# Antibody Fv variants against the Helicobacter RQC P-site tRNA stabilizing factor

The starting design is an antibody Fv that meets its target, the RQC P-site tRNA stabilizing factor from Helicobacter, with both chains. The heavy chain covers a helix and nearby strands, while the light chain lies mainly along a loop. All structures and binding effects here are computed, not measured.

Target sequence: MRVDKFINTANIVKKRSLAQDMCESGVVFVNGSVVKSSRNVKIGDVIELKYLNGTKRYRVLEIPILKSIPKSQSQRYAIEI

Starting design: VH: QVQLQESGPGLVKPSETLSLTCTVSGFSLTRNGLGWVRQAPGKGLEWLGVIYGFIALIYNTPFTSRLTISVDTSKNQFSLKLSSVTAADTAVYYCARMKGNAFDHWGQGTLVTVSS VL: EIVLTQSPDFQSVTPKEKVTITCRASQSISDMLHWYQQKPDQSPKLLIKHATELASGIPSRFSGSGSGTDFTLTINSLEAEDAATYYCQQTHKYPLTFGQGTKLEIK

Computed backbone of the complex, before any changes:
């Protein structure tokens, strides 16, 4: 699953277009490297989002099969570390 | 179309603060990465930092204590402030848009000279 | 910090010749390597992004290749207007870094 889709589907970022724009602006990292929005993520990857008030880091736990998931289920797919 | 233009004083005294503004048009100030890059006379390009809206900001490591980048949406501007300047900060300063992980549009540049 | 080393630093070339410029990264940067052209007294201009993707409005005589640590910019029939300094830049890891530049002059 693409990183832009994953962080949107896992409810880390509310809009898919915002997730894509963040990747294109160089503020999304997978395993310590800046990535293109099309980067496929895998279980065990660490996703970082550089925010003004600090870096948010997430470990990928499961890859969603569905295009959207309830917010209450987000922690099944990614956990903030 | 997409345009960026730097403005600010061309001469700054040592130990003072260098302050520049980039005025943008033709794209959303808050939906694009915005960066500052400088070039000392006769030298190469040096990245200073990038900001994405009010969400993310990353500085080049040597500048983290001296550099401030901020956005003013009411004026379609983003700015650079570099404190405690020395002659080593003399350069042409460029603002640029980051899209597709690259700087796809650049301002024309403004020369800032640091001199007593 | 990722260091980008360009070769050559300077080259004097004849029009219509093929020109090759290299960029070597100090560690793997995948395809996150971009090329810029800077003509005298002008701002940089994006030529190639992600090692191989021609930017909008750039003539097809420009091409890029490479991945990992070794990258090449090729000009397949040099024109007089191509006299400029060429920079590679990586966006794989912060800080973002540029190569030292390659200056092309026309004989």
């Amino acid at each position: 699953m693409r990183v832009d889709k994953f962080i949107n589907t896992a409810n880390i970022v509310k809009k898919r277009s915002l997730a894509q724009d963040m990747c294109e602006s160089g503020v999304v990292f997978v395993n310590g490297s800046v990535v293109k929005s099309s980067r496929n993520v895998k279980i065990g990857d660490v996703i970082e989002l550089k925010y003004l008030n600090g870096t948010k880091r997430y470990r990928v736990l499961e890859i969603p099969i569905l295009k959207s998931i309830p917010k209450s289920q987000s922690q099944r797919y990614a956990i903030e570390i | 179309q997409v345009q960026l233009q730097e403005s600010g004083p061309g001469l700054v005294k040592p130990s003072e603060t260098l302050s520049l503004t980039c005025t943008v048009s033709g794209f959303s100030l808050t939906r694009n990465g915005l960066g500052w890059v400088r070039q000392a006379p006769g030298k190469g390009l040096e990245w200073l930092g990038v900001i994405y809206g009010f969400i993310a900001l990353i500085y080049n490591t040597p500048f983290t204590s001296r550099l401030t980048i901020s956005v003013d949406t009411s004026k379609n501007q983003f700015s650079l402030k570099l404190s405690s300047v020395t002659a080593a900060d003399t350069a042409v300063y460029y603002c640029a848009r980051m899209k597709g992980n690259a700087f796809d549009h650049w301002g024309q540049g403004t020369l800032v000279t640091v001199s007593s | 910090e990722i260091v980008l080393t360009q070769s050559p630093d300077f080259q004097s070339v004849t029009p219509k010749e093929k020109v090759t410029i290299t960029c070597r990264a100090s560690q793997s940067i995948s395809d996150m390597l971009h090329w810029y052209q800077q003509k005298p007294d002008q701002s940089p201009k994006l030529l190639i992004k992600h090692a191989t993707e021609l930017a909008s409005g750039i003539p097809s005589r420009f091409s890029g290749s490479g991945s990992g640590t070794d990258f090449t910019l090729t000009i397949n029939s040099l024109e007089a207007e191509d006299a400029a300094t060429y920079y590679c830049q990586q966006t794989h890891k912060y800080p973002l870094t540029f190569g030292q530049g390659t200056k092309l002059e026309i004989k």

Numbering is sequential along each chain and follows no antibody scheme. Heavy-chain CDR-H2 spans the target helix from L18 to S25 and reaches target V27, F29 and K50 to L52, while CDR-H3 meets the end of that helix. The light-chain CDRs contact target G26, F29, S33, V34 and K36. Each mutant is made from, and compared with, the best design so far, called the incumbent.

1. Light-chain H92I replaces a histidine that packs against target S33, hydrogen-bonds to it and pairs backbones with target V34. Predicted binding is preserved, and the incumbent stays. Isoleucine keeps the packing and backbone bond but loses the bond to S33, which therefore seems to add little.

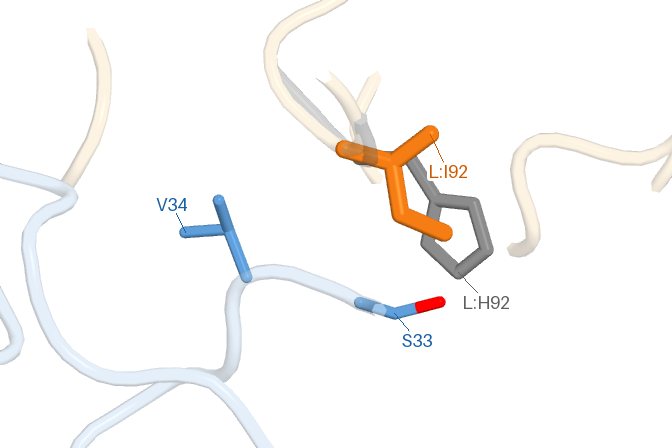
Light-chain H92I beside target S33 and V34, with the old side chain gray, the new one orange and target residues blue. In every panel, a dashed line is a polar contact in that particular model; the text counts only contacts that most of the models share.

2. Heavy-chain I55L changes an isoleucine that rests on target Y51 and shares a backbone hydrogen bond with target L52. Predicted affinity goes down, so isoleucine stays. The leucine cannot be placed reliably, leaving no contacts to explain the loss.

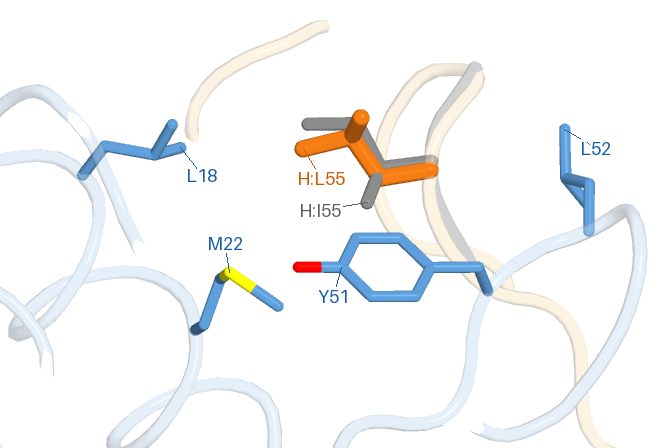
Heavy-chain I55L with target L18, M22, Y51 and L52.

3. Heavy-chain N101L replaces a CDR-H3 asparagine that hydrogen-bonds to the backbone of target C23 and pairs backbones with target E24. The substitution is predicted to help binding and is carried forward. Leucine gives up the C23 bond, keeps the E24 bond and packs against target E24, V34 and K36, while light-chain H92 stops packing on target S33. Covering the valine and the carbon stems of two charged residues probably outweighs these losses.

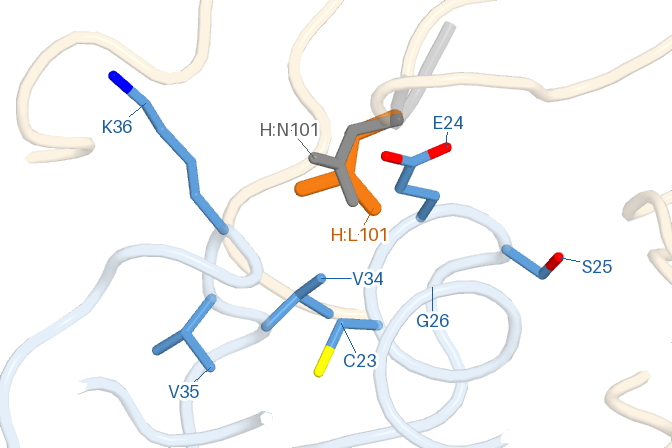
Heavy-chain N101L with target C23, E24, V34 and K36.

4. Heavy-chain A56S alters an alanine lying against target V27. Modelled binding is improved, and this mutant becomes the incumbent. Serine retains that contact and adds a hydrogen bond to the backbone of target K50; light-chain M32 also gains contact with target V35. The likely benefit is a polar partner for the strand backbone with little added bulk.

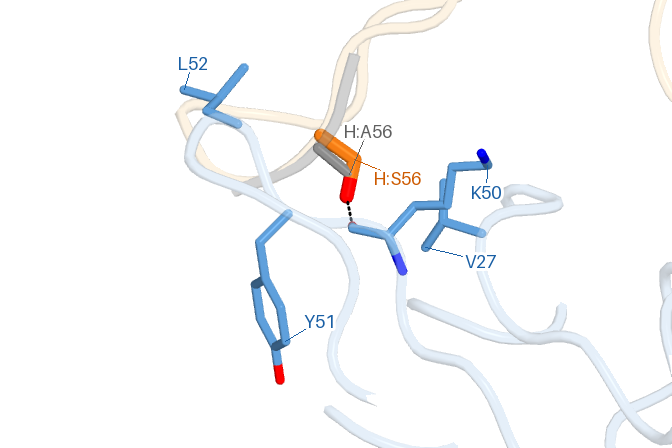
Heavy-chain A56S with target V27, K50, Y51 and L52.

5. Heavy-chain Y52F removes the hydroxyl from a ring that sits on target L18, D21, M22 and S25. The prediction is an improvement on the incumbent, so F52 is kept. Phenylalanine holds these helix contacts and adds target V27. Heavy-chain I55 also reaches target L18, although heavy-chain R31 comes near the like-charged target K15. A wholly nonpolar ring may settle better among the hydrophobic side chains here.

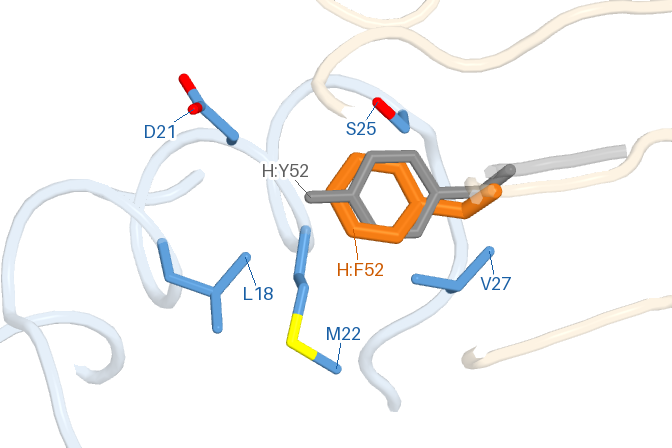
Heavy-chain Y52F with target L18, D21, M22, S25 and V27.

6. Light-chain H92L replaces the histidine hydrogen-bonded to target S33 and, through its backbone, to target V34. Computed binding is on par with that of the incumbent, which stays. Leucine trades the S33 bond for packing and keeps the backbone pairing. As with isoleucine, this suggests that the backbone matters more here than the side chain.

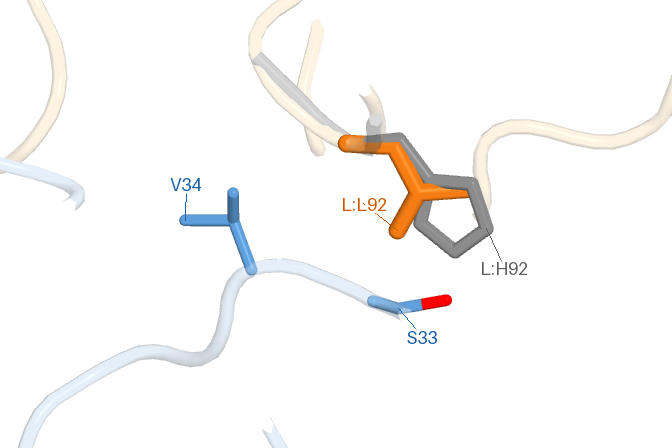
Light-chain H92L with target S33 and V34.

7. Light-chain Y94K replaces a tyrosine that lies against target G26, F29 and V34 and hydrogen-bonds to the G26 backbone. Predicted binding is greatly diminished, and tyrosine stays. Lysine loses all those contacts and puts a positive charge near target K50. Lost packing and repulsion probably both contribute, and a new backbone bond between heavy-chain L57 and target K50 does not compensate.

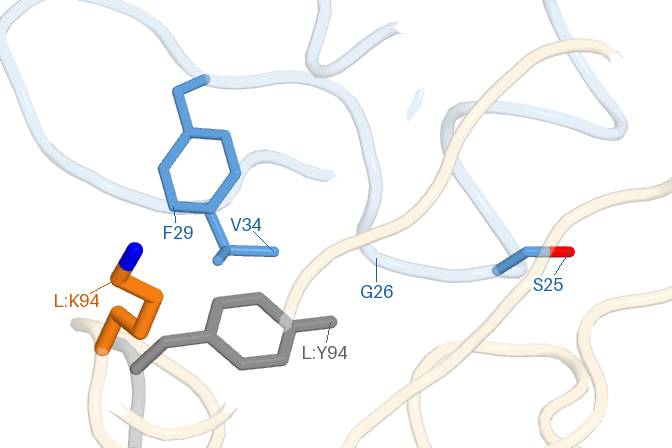
Light-chain Y94K with target S25, G26, F29 and V34.

8. Heavy-chain G35H adds a side chain at a CDR-H1 position with no consistent target contact. Predicted affinity is flat, so glycine remains. Histidine only grazes target S25, apparently too lightly to matter.

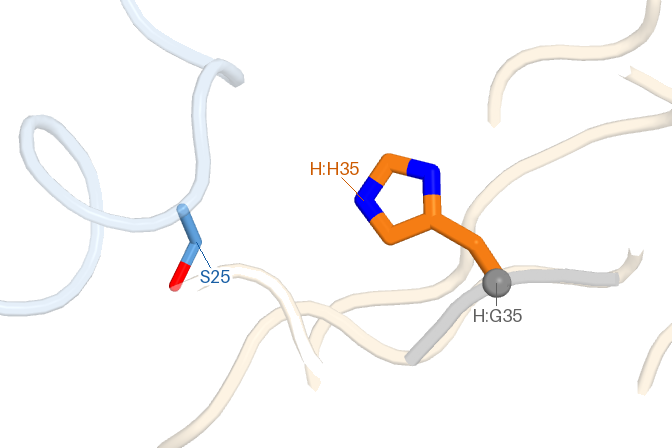
Heavy-chain G35H with target S25.

9. Heavy-chain S56R replaces the serine that touches target V27 and bonds to the target K50 backbone. The substitution is expected to hurt binding and is dropped. Arginine keeps both interactions, packs against target M22, K50 and Y51, and hydrogen-bonds to Y51. Meanwhile, heavy-chain I55 gains packing on target L52 but loses target L18. The added contacts do not explain the decline, though the bulky side chain may unsettle its neighbour.

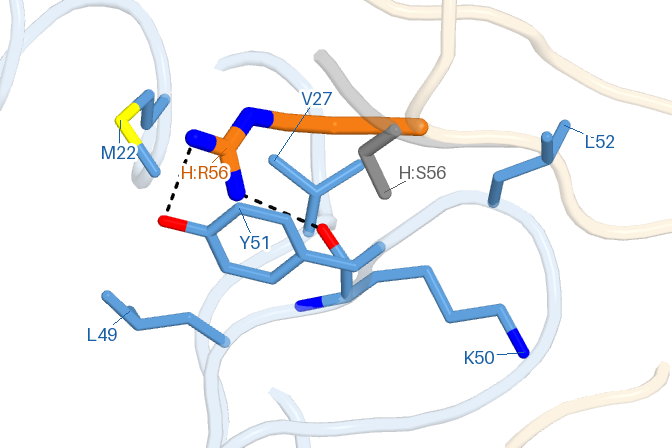
Heavy-chain S56R with target M22, V27, K50 and Y51.

10. Heavy-chain I55F changes an isoleucine that now touches target L18, M22 and Y51 and pairs backbones with target L52. The prediction is a regression from the incumbent, which is retained. Phenylalanine keeps everything but the L18 contact, and heavy-chain R31 gains a hydrogen bond to target S17. Since leucine also fares worse, this site probably favors isoleucine's branched shape rather than hydrophobicity alone.

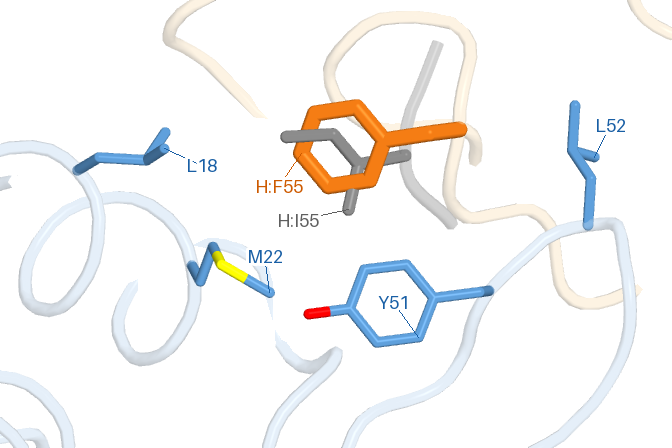
Heavy-chain I55F with target L18, M22, Y51 and L52.

11. Heavy-chain F54M replaces a ring that only brushes target L52. Modelled binding matches that of the incumbent, so phenylalanine stays. Methionine touches L52 just as lightly, and heavy-chain F52 loses its contact with target V27 at no evident cost. Position 54 appears peripheral.

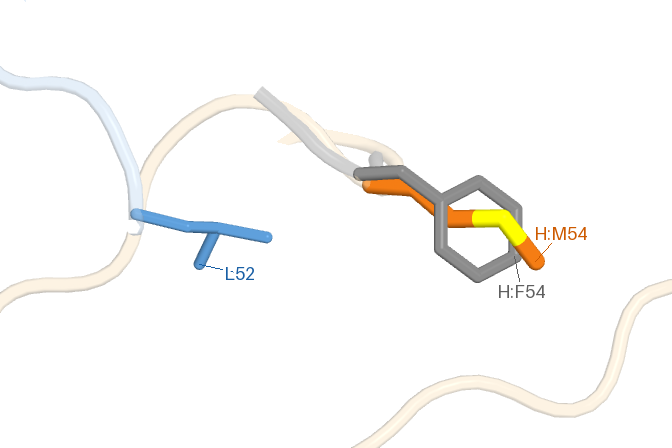
Heavy-chain F54M with target L52.

12. Heavy-chain L57I changes a leucine resting on target L52. Predicted binding is preserved, and the incumbent stands. Isoleucine makes the same contact, suggesting that either aliphatic shape serves. Heavy-chain R31 is no longer close to target K15, with no apparent benefit.

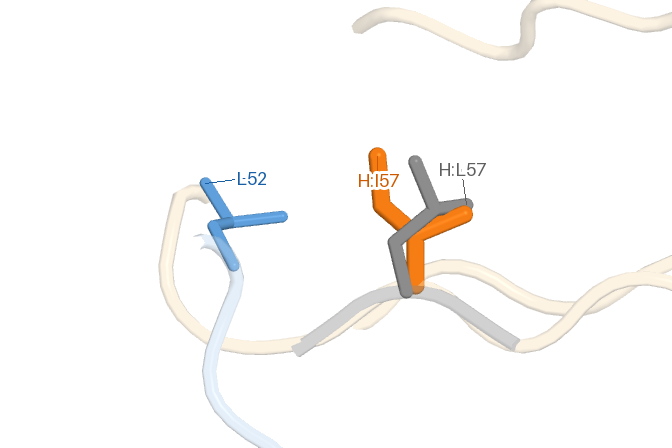
Heavy-chain L57I with target L52.

13. Light-chain M32W replaces a methionine lying along target V34, V35 and K36. Predicted affinity falls sharply, and methionine stays. Tryptophan touches V35 and K36 but loses V34. Its large, rigid ring probably cannot follow this loop as a flexible side chain does, though the lost contact alone may not explain so large a drop.

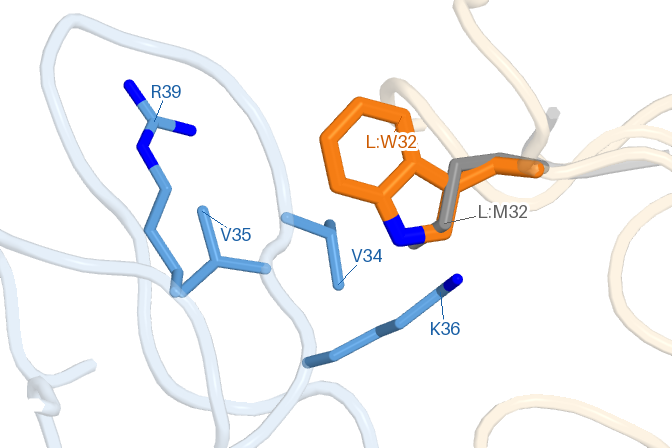
Light-chain M32W with target V34, V35, K36 and R39.

14. Heavy-chain F52R replaces the ring covering target L18, D21, M22, S25 and V27. Computed binding is severely impaired, so phenylalanine remains. Arginine forms a salt bridge with D21 and still touches M22 and S25, but leaves L18 and V27. Heavy-chain I55 and I58 also lose target L18 and F29, respectively. Neither the salt bridge nor the separation of heavy-chain R31 from target K15 seems to repay this loss of nonpolar packing across CDR-H2.

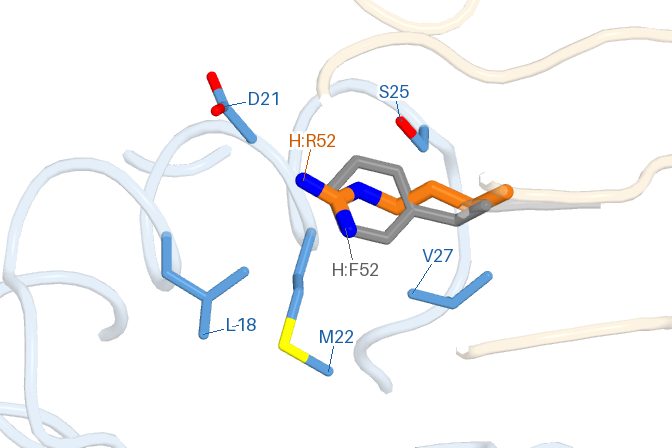
Heavy-chain F52R with target L18, D21, M22, S25 and V27.

15. Heavy-chain G100D changes a glycine that shares a backbone hydrogen bond with target E24. The prediction is essentially no change from the incumbent, and glycine stays. Aspartate keeps that bond and adds no contact, which suggests that this position works through its backbone.

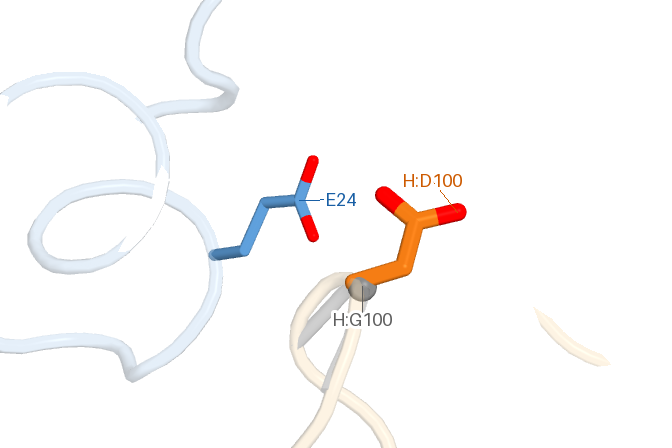
Heavy-chain G100D with target E24.

The best design overall is mutant 5, carrying heavy-chain Y52F+A56S+N101L with an unchanged light chain. It is predicted to bind far better than the starting design, and its interface is modelled with confidence.

Final design: VH: QVQLQESGPGLVKPSETLSLTCTVSGFSLTRNGLGWVRQAPGKGLEWLGVIFGFISLIYNTPFTSRLTISVDTSKNQFSLKLSSVTAADTAVYYCARMKGLAFDHWGQGTLVTVSS VL: EIVLTQSPDFQSVTPKEKVTITCRASQSISDMLHWYQQKPDQSPKLLIKHATELASGIPSRFSGSGSGTDFTLTINSLEAEDAATYYCQQTHKYPLTFGQGTKLEIK

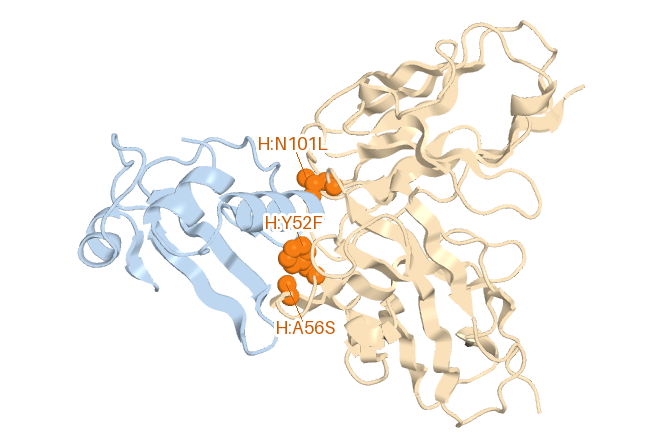
The whole final complex, with the target pale blue, the binder pale orange and the side chains of heavy-chain Y52F+A56S+N101L as orange spheres.

Against this target, the predictions favor closely fitting nonpolar side chains alongside hydrogen bonds to the target backbone. On the heavy chain, that means phenylalanine at 52 over the helix, isoleucine at 55 against target L18, M22 and Y51, a small hydrogen-bonding serine at 56, and leucine at 101 against target E24, V34 and K36. On the light chain, they favor keeping flexible M32 along the target loop and aromatic Y94 on target G26, F29 and V34. The final model also has salt bridges from heavy-chain R31 to target D21 and from light-chain D31 to target K36, though no mutant tests them.

Heavy-chain positions 35, 54, 57 and 100 and light-chain position 92 accept the substitutions tried without predicted gain. The predictions argue against long, positively charged side chains at heavy-chain 52 or 56 or light-chain 94, a bulky ring at light-chain 32, and leucine or phenylalanine at heavy-chain 55.